# Reading nanobody substitutions against a bacterial toxin

The target, a bacterial toxin or one domain of it: MKQFKWDSTKNAWLKKNRGISFEDILLDIQNGKLLDKVETSNPEKYPGQKIFIVDHDGYCVLVPHIEIDAMIFLKTLFPSRVATKIYKSMLTTASVKKGGKGDR

The starting nanobody: QVQLQESGGGLVQPGGSLRLSCAASGFTFSSRSMRWYRQAPGEEREFVAFINTIGDRTNYADSVKGRFTISRDNGKNTLYLQMNSLKPEDTAVYFCVAVSSSFGYSWGQGTQVTVSS

In silico complex, binder last:
Amino acid sequence: MKQFKWDSTKNAWLKKNRGISFEDILLDIQNGKLLDKVETSNPEKYPGQKIFIVDHDGYCVLVPHIEIDAMIFLKTLFPSRVATKIYKSMLTTASVKKGGKGDR
Amino acid sequence: QVQLQESGGGLVQPGGSLRLSCAASGFTFSSRSMRWYRQAPGEEREFVAFINTIGDRTNYADSVKGRFTISRDNGKNTLYLQMNSLKPEDTAVYFCVAVSSSFGYSWGQGTQVTVSS
Repeated sequence: MKQFKWDSTKNAWLKKNRGISFEDILLDIQNGKLLDKVETSNPEKYPGQKIFIVDHDGYCVLVPHIEIDAMIFLKTLFPSRVATKIYKSMLTTASVKKGGKGDR
Repeated sequence: QVQLQESGGGLVQPGGSLRLSCAASGFTFSSRSMRWYRQAPGEEREFVAFINTIGDRTNYADSVKGRFTISRDNGKNTLYLQMNSLKPEDTAVYFCVAVSSSFGYSWGQGTQVTVSS
């Protein structure tokens, strides 16, 4: 299993400003909520950067990161309404109080 | 530029099988999640199946679950849909769809599947 690392100051900022921490994301991934891994849409600005698409409480959070050997360094995270629509059929809908209800 | 070419459609009797293929070019196939959609005459496009970039997660519409299998071969830049136990209600044009990391959809031209007794 690769180790996850992140900047603690950035993580505190995310908790305060976006209500989601890297610890929340790590738990989601460990609970089988990693939906996809994609490359950045801007490789010139972010060379080597990849993005996790994670189901967090029934909506998608995008997590840019760098993978180096046995380490994954998480850069930031943000919820995405567009990704939530794209991945809607795979999102958590049972037992969860909030989140998109899947439709076909 | 993204190019998607579906093939393998045709006329089949109920209970039969077809395998659709989608040859992809003009982009890094292994970096795109892929979908199959279908559209019956007079209907809106309907989600059929999803596969993520490396193929370790799939999802299906309830109407096809257990009968259809999506797969991909990243070495051959090809997406597949194995359709078994076909029913008349599966009659539609089937579209291969590639999804960019900015979530734009690129559509193939479609291939007709007709299930008729």

The site combines target helix residues, including V82, A83, I86, Y87, S89 and M90, with strand residues such as L35 to E39, K50, I53 and L62, and nearby loops. Numbering runs sequentially along each chain, without an antibody scheme.

Every structure and binding verdict here is a prediction from a computed interface, not a measurement. Each mutant carries nanobody substitutions and is compared with the parent, the best design so far, which only a better mutant replaces. The starting design has no reliable pose.

## 1. F50→Y and Y105→A

What happens when CDR2 gains a hydroxyl and CDR3 loses a ring?

Result: The mutant is a poorer predicted binder. Neither design docks convincingly, so contacts cannot explain why.

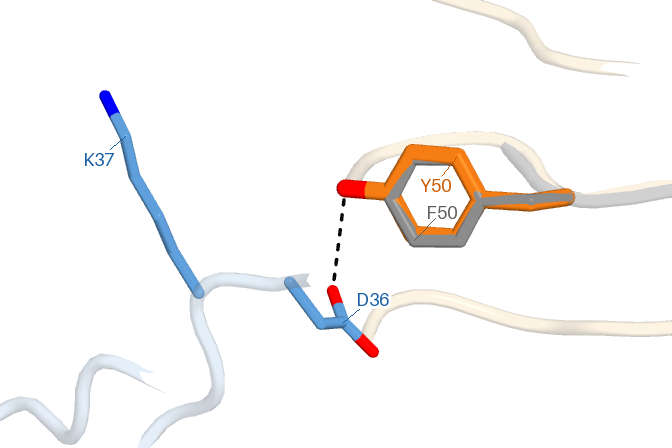
F50→Y near target D36 and K37, with the old binder laid onto the new pose (old side chain gray, new orange, target blue). Throughout, dashed lines are the polar contacts of just the one model drawn; the text goes by what most predictions agree on, which may be fewer bonds.

## 2. S101→G

How does removing this CDR3 side chain turn out?

Result: It gives a poorer predicted binder. Glycine allows more backbone shapes, but the pose stays uncertain and the parent is kept.

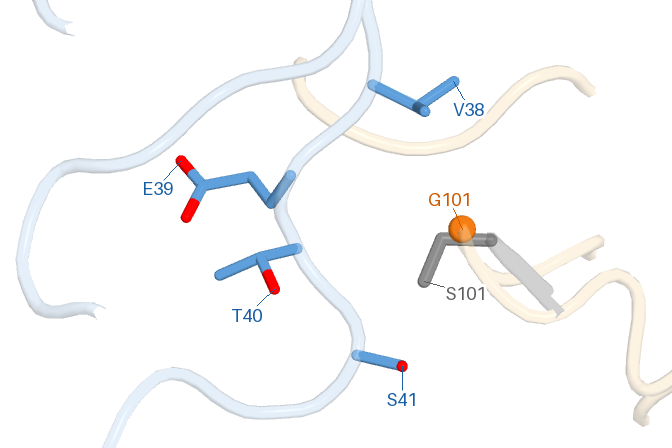
S101→G with target V38, E39, T40 and S41.

## 3. F103→L

What follows when leucine replaces this CDR3 ring?

Result: A poorer predicted binder follows. Leucine is also hydrophobic, though smaller; without a dependable pose, no lost contact can be identified.

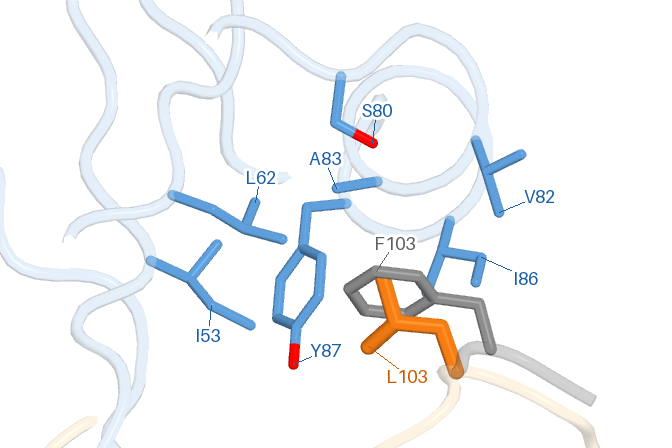
F103→L with target I53, L62, V82, A83 and I86.

## 4. T53→S and S101→G

What comes of removing a CDR2 methyl group and a CDR3 side chain together?

Result: This is a far better predicted binder and the new parent. A defined pose appears. S53 hydrogen-bonds to target D36 through both backbone and side chain, and also to the target K37 backbone. The G101 backbone hydrogen-bonds to target E39.

S101→G alone was unfavorable, so T53→S matters in this pairing, perhaps because serine fits closer to the strand. Whether it would suffice alone is untested.

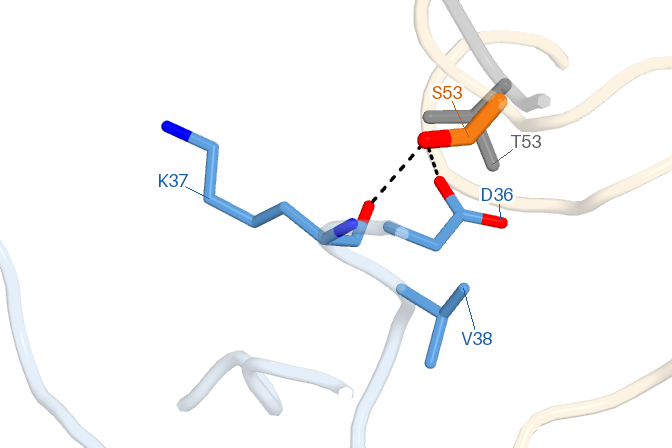
T53→S with target D36, K37 and V38.

## 5. S53→R and I54→H

How do these neighboring CDR2 substitutions fare?

Result: They make a much poorer predicted binder, with no reliable pose. S53 had bonded to target D36 and K37, while I54 only grazed D36. Arginine may be too long here, but the effects cannot be separated.

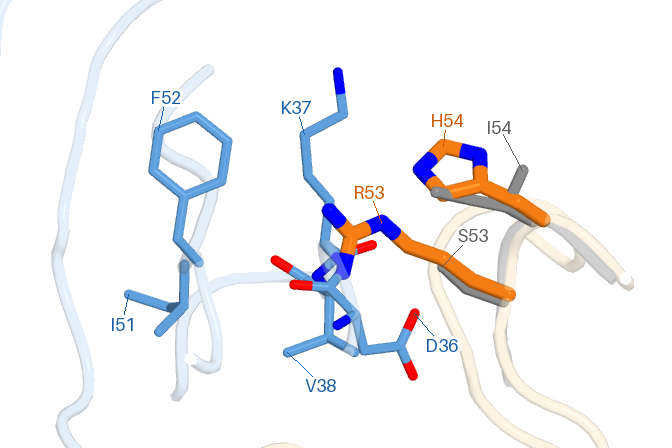
S53→R and I54→H laid onto the parent's pose, with target D36, K37 and V38.

## 6. S31→W

What does tryptophan do at this CDR1 position?

Result: The mutant is a far poorer predicted binder. W31 keeps the backbone hydrogen bond to target E39 and lies against target K37, V38, E39 and K50. However, serine's hydrogen bond to K50 disappears, and nanobody N59 stops resting on target S89. Broader contact apparently does not replace a precise polar fit.

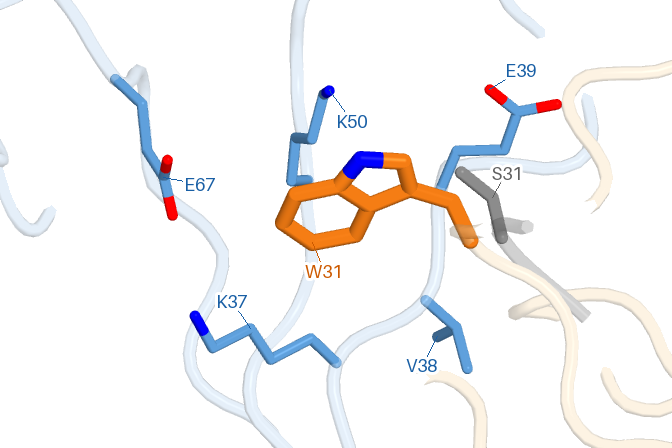
S31→W with target K37, V38, E39 and K50.

## 7. S53→R and R57→M

What if CDR2 gains one arginine and loses another?

Result: A much poorer predicted binder emerges, and its pose is uncertain. The pair removes both the S53 hydroxyl and the R57 side chain, which hydrogen-bonded to the backbone of target G32 and L34. Either change could be responsible.

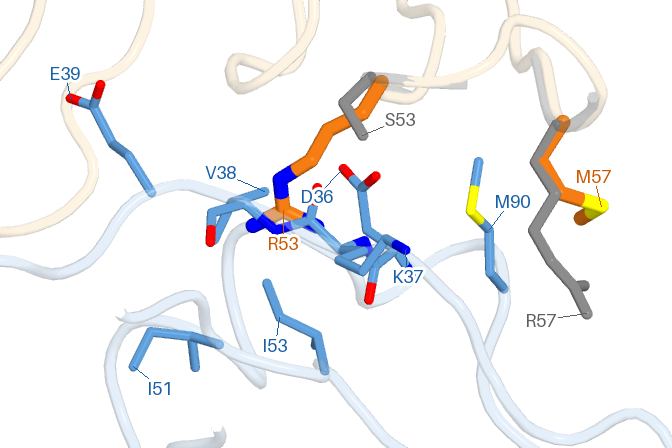
R57→M and S53→R laid onto the parent's pose, with target D36, K37, V38 and M90.

## 8. R32→D and S33→D

How does CDR1 respond to a pair of aspartates?

Result: It yields a far poorer predicted binder that no longer docks clearly. R32 had formed a salt bridge with target E39, and S33 sat near target D36 and Y87. Repulsion from the target's acids is plausible.

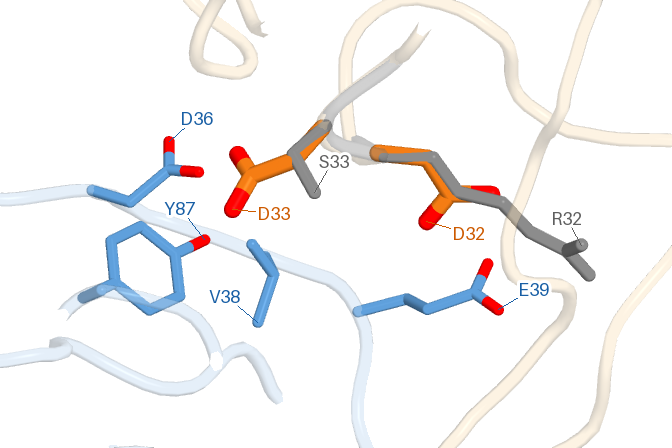
S33→D and R32→D laid onto the parent's pose, with target D36, E39 and Y87.

## 9. S31→D and Y105→P

What results from an acid in CDR1 and proline in CDR3?

Result: The pair gives a much poorer predicted binder without a settled pose. D31 could attract target K50 but repel target E39. Y105 only brushed target I86, yet proline might distort the loop. Neither is isolated.

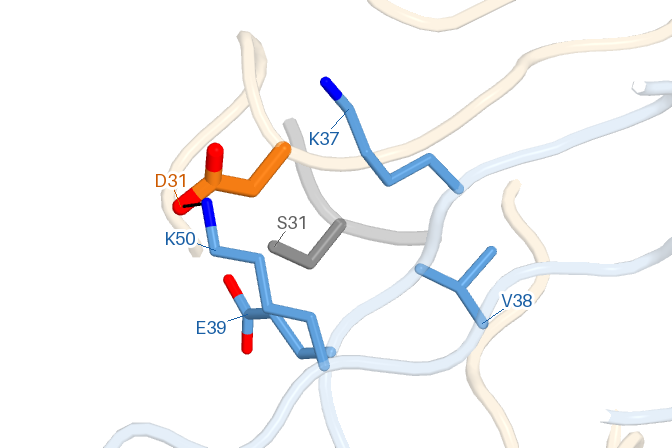
S31→D with target K37, V38, E39 and K50.

## 10. F103→E

What happens when this CDR3 position takes a charge?

Result: The mutant is a far poorer predicted binder, and the pose becomes unreliable. F103 had nestled among target I53, L62, V82, A83 and I86. Burying a carboxylate in that hydrophobic patch is probably costly.

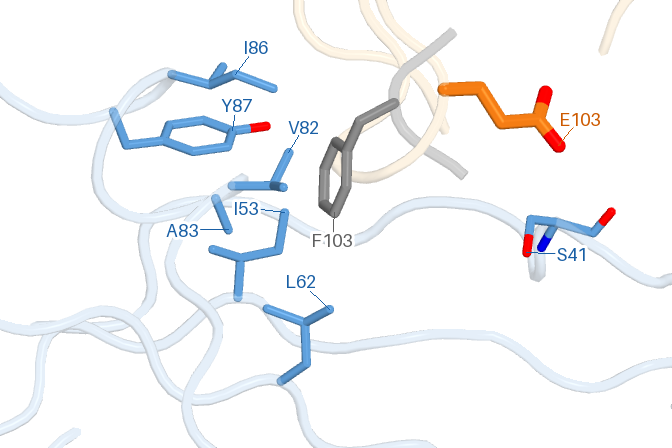
F103→E with target I53, L62, V82, A83 and I86.

## 11. R57→M

How does this CDR2 substitution perform alone?

Result: Even alone it makes a much poorer predicted binder, with no trustworthy pose. Methionine might mimic arginine's contact with target L35 and M90, but cannot donate its hydrogen bonds to the target G32 and L34 backbone. Those bonds likely anchor the loop.

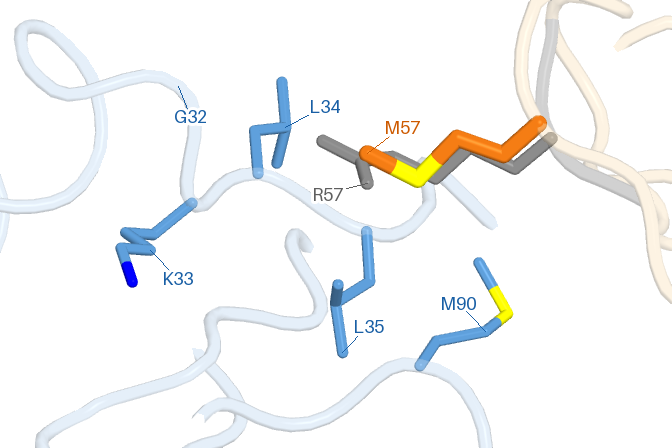
R57→M with target G32, L34, L35 and M90.

## 12. S102→M

What does a longer, nonpolar side chain do here in CDR3?

Result: It produces a far poorer predicted binder whose pose is unresolved. S102 only skimmed target S41, so lost contacts explain little. Methionine may disturb the loop beside F103.

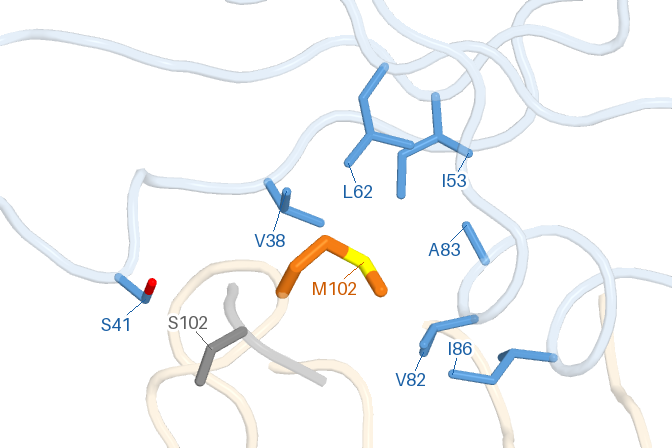
S102→M with target V38, S41, I53 and L62.

## 13. I54→G and G104→E

What if CDR2 gains a glycine while CDR3 loses one?

Result: This mutant is a much poorer predicted binder, for reasons the contacts do not show. Position 54 grazes target D36 before and after, and position 104 has no consistent partner. Altered loop flexibility is one possibility.

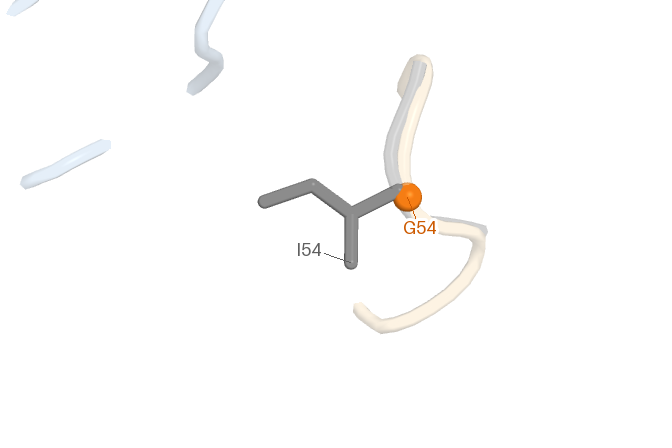
I54→G, with no target residue close enough to be drawn.

## 14. S31→R and S102→D

How do opposite charges in CDR1 and CDR3 work out?

Result: They give a poorer predicted binder. R31 keeps the backbone bond to target E39, spreads over target K37, V38 and K50, and gains a salt bridge with target E67. D102 rests against target S41. As with tryptophan, the hydrogen bond to K50 is lost, which may contribute, although D102 could share the blame.

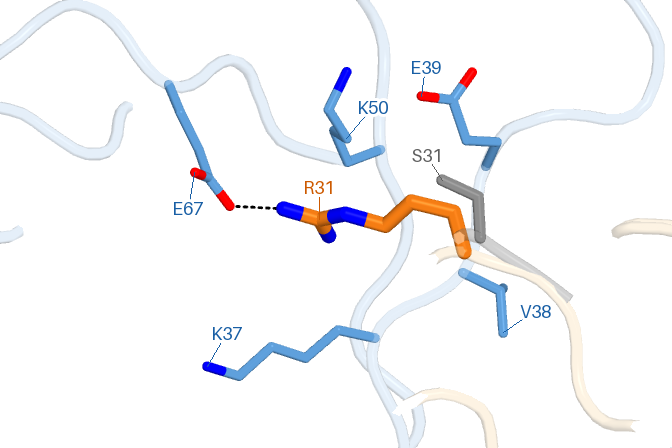
S31→R with target K37, V38, E39, K50 and E67.

## 15. S31→E and V99→A

What follows from glutamate in CDR1 and alanine in CDR3?

Result: A far poorer predicted binder follows, lacking a clear pose. E31 would put an acid beside target E39, while A99 shortens a side chain that scarcely reached target I86. Either could matter.

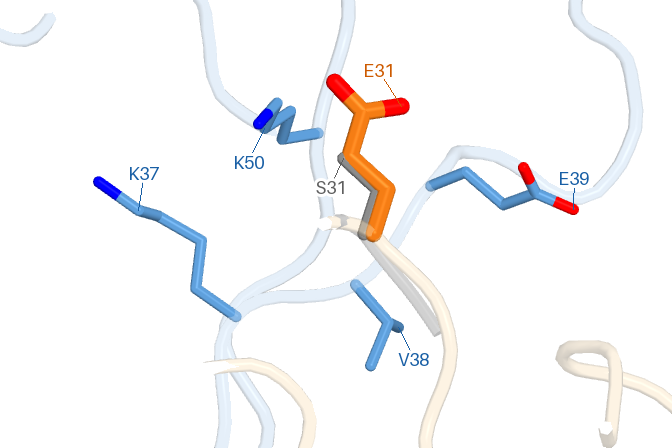
S31→E laid onto the parent's pose, with target K37, V38, E39 and K50.

## 16. S33→A

What is the effect of removing this CDR1 hydroxyl?

Result: The mutant is a far better predicted binder and becomes the parent. Both residues only brush target D36 and Y87, so contacts do not explain the gain. Alanine may avoid the cost of burying an unpaired hydroxyl.

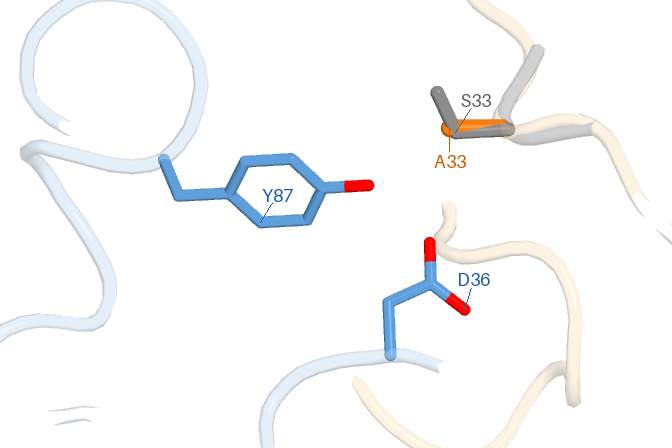
S33→A with target D36 and Y87.

## 17. N59→T and V99→I

How do threonine in CDR2 and isoleucine in CDR3 fare together?

Result: They make a better predicted binder, and both are kept. T59 preserves the hydrogen bond and contact with target S89 and also reaches target M90. I99 sits against target I86, which valine scarcely reached, and nanobody F50 now meets I86 too. Closer packing on the helix probably helps, though the credit cannot be divided.

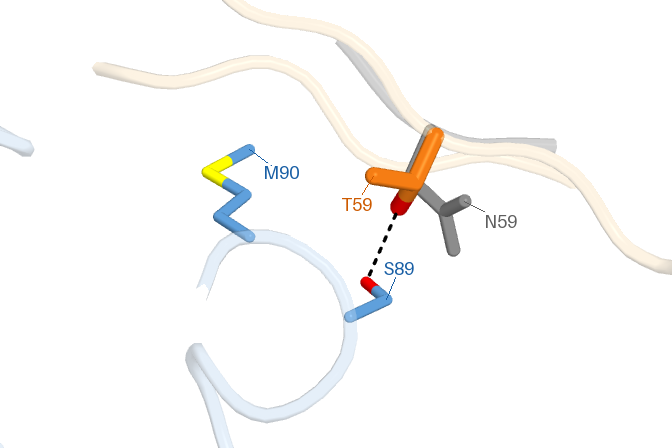
N59→T with target S89 and M90.

## The resulting design

The best design overall carries S33→A, T53→S, N59→T, V99→I and S101→G. It is a far better predicted binder than the start, with a confidently modeled interface.

Its sequence: QVQLQESGGGLVQPGGSLRLSCAASGFTFSSRAMRWYRQAPGEEREFVAFINSIGDRTTYADSVKGRFTISRDNGKNTLYLQMNSLKPEDTAVYFCVAISGSFGYSWGQGTQVTVSS

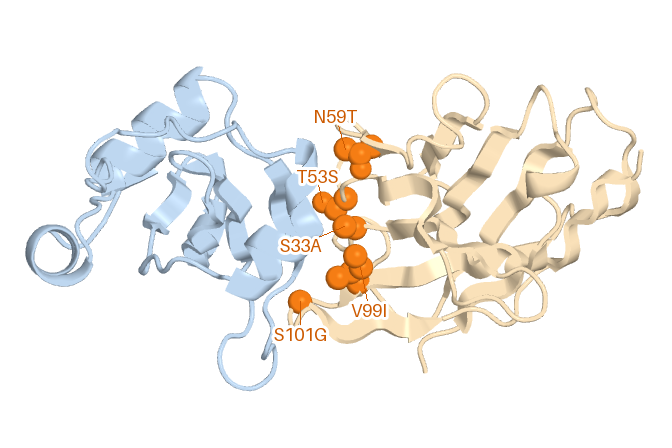
The final complex, with the target pale blue, the binder pale orange and side chains that differ from the start as orange spheres.

## What this target wants

Along the target's D36 to E39 strand, the predictions favor small residues that hydrogen-bond closely: nanobody S31, S53 and G101, with alanine nearby at 33. Nanobody R32 pairs with target E39, while N52 and R57 bond to the target backbone between G32 and L35.

On the helical side, they favor hydrophobic packing. Nanobody F103 fills the patch of target I53, L62, V82, A83 and I86, and nanobody F50 and I99 also cover I86. Nanobody T59 meets target S89 and M90, and nanobody R35 bonds to the target I86 backbone.

The predictions disfavor tryptophan at nanobody position 31, methionine at 57 or 102, and glutamate at 103. Acids at 31 to 33 and arginine at 31 or 53 also look unfavorable, though they were tested only in pairs.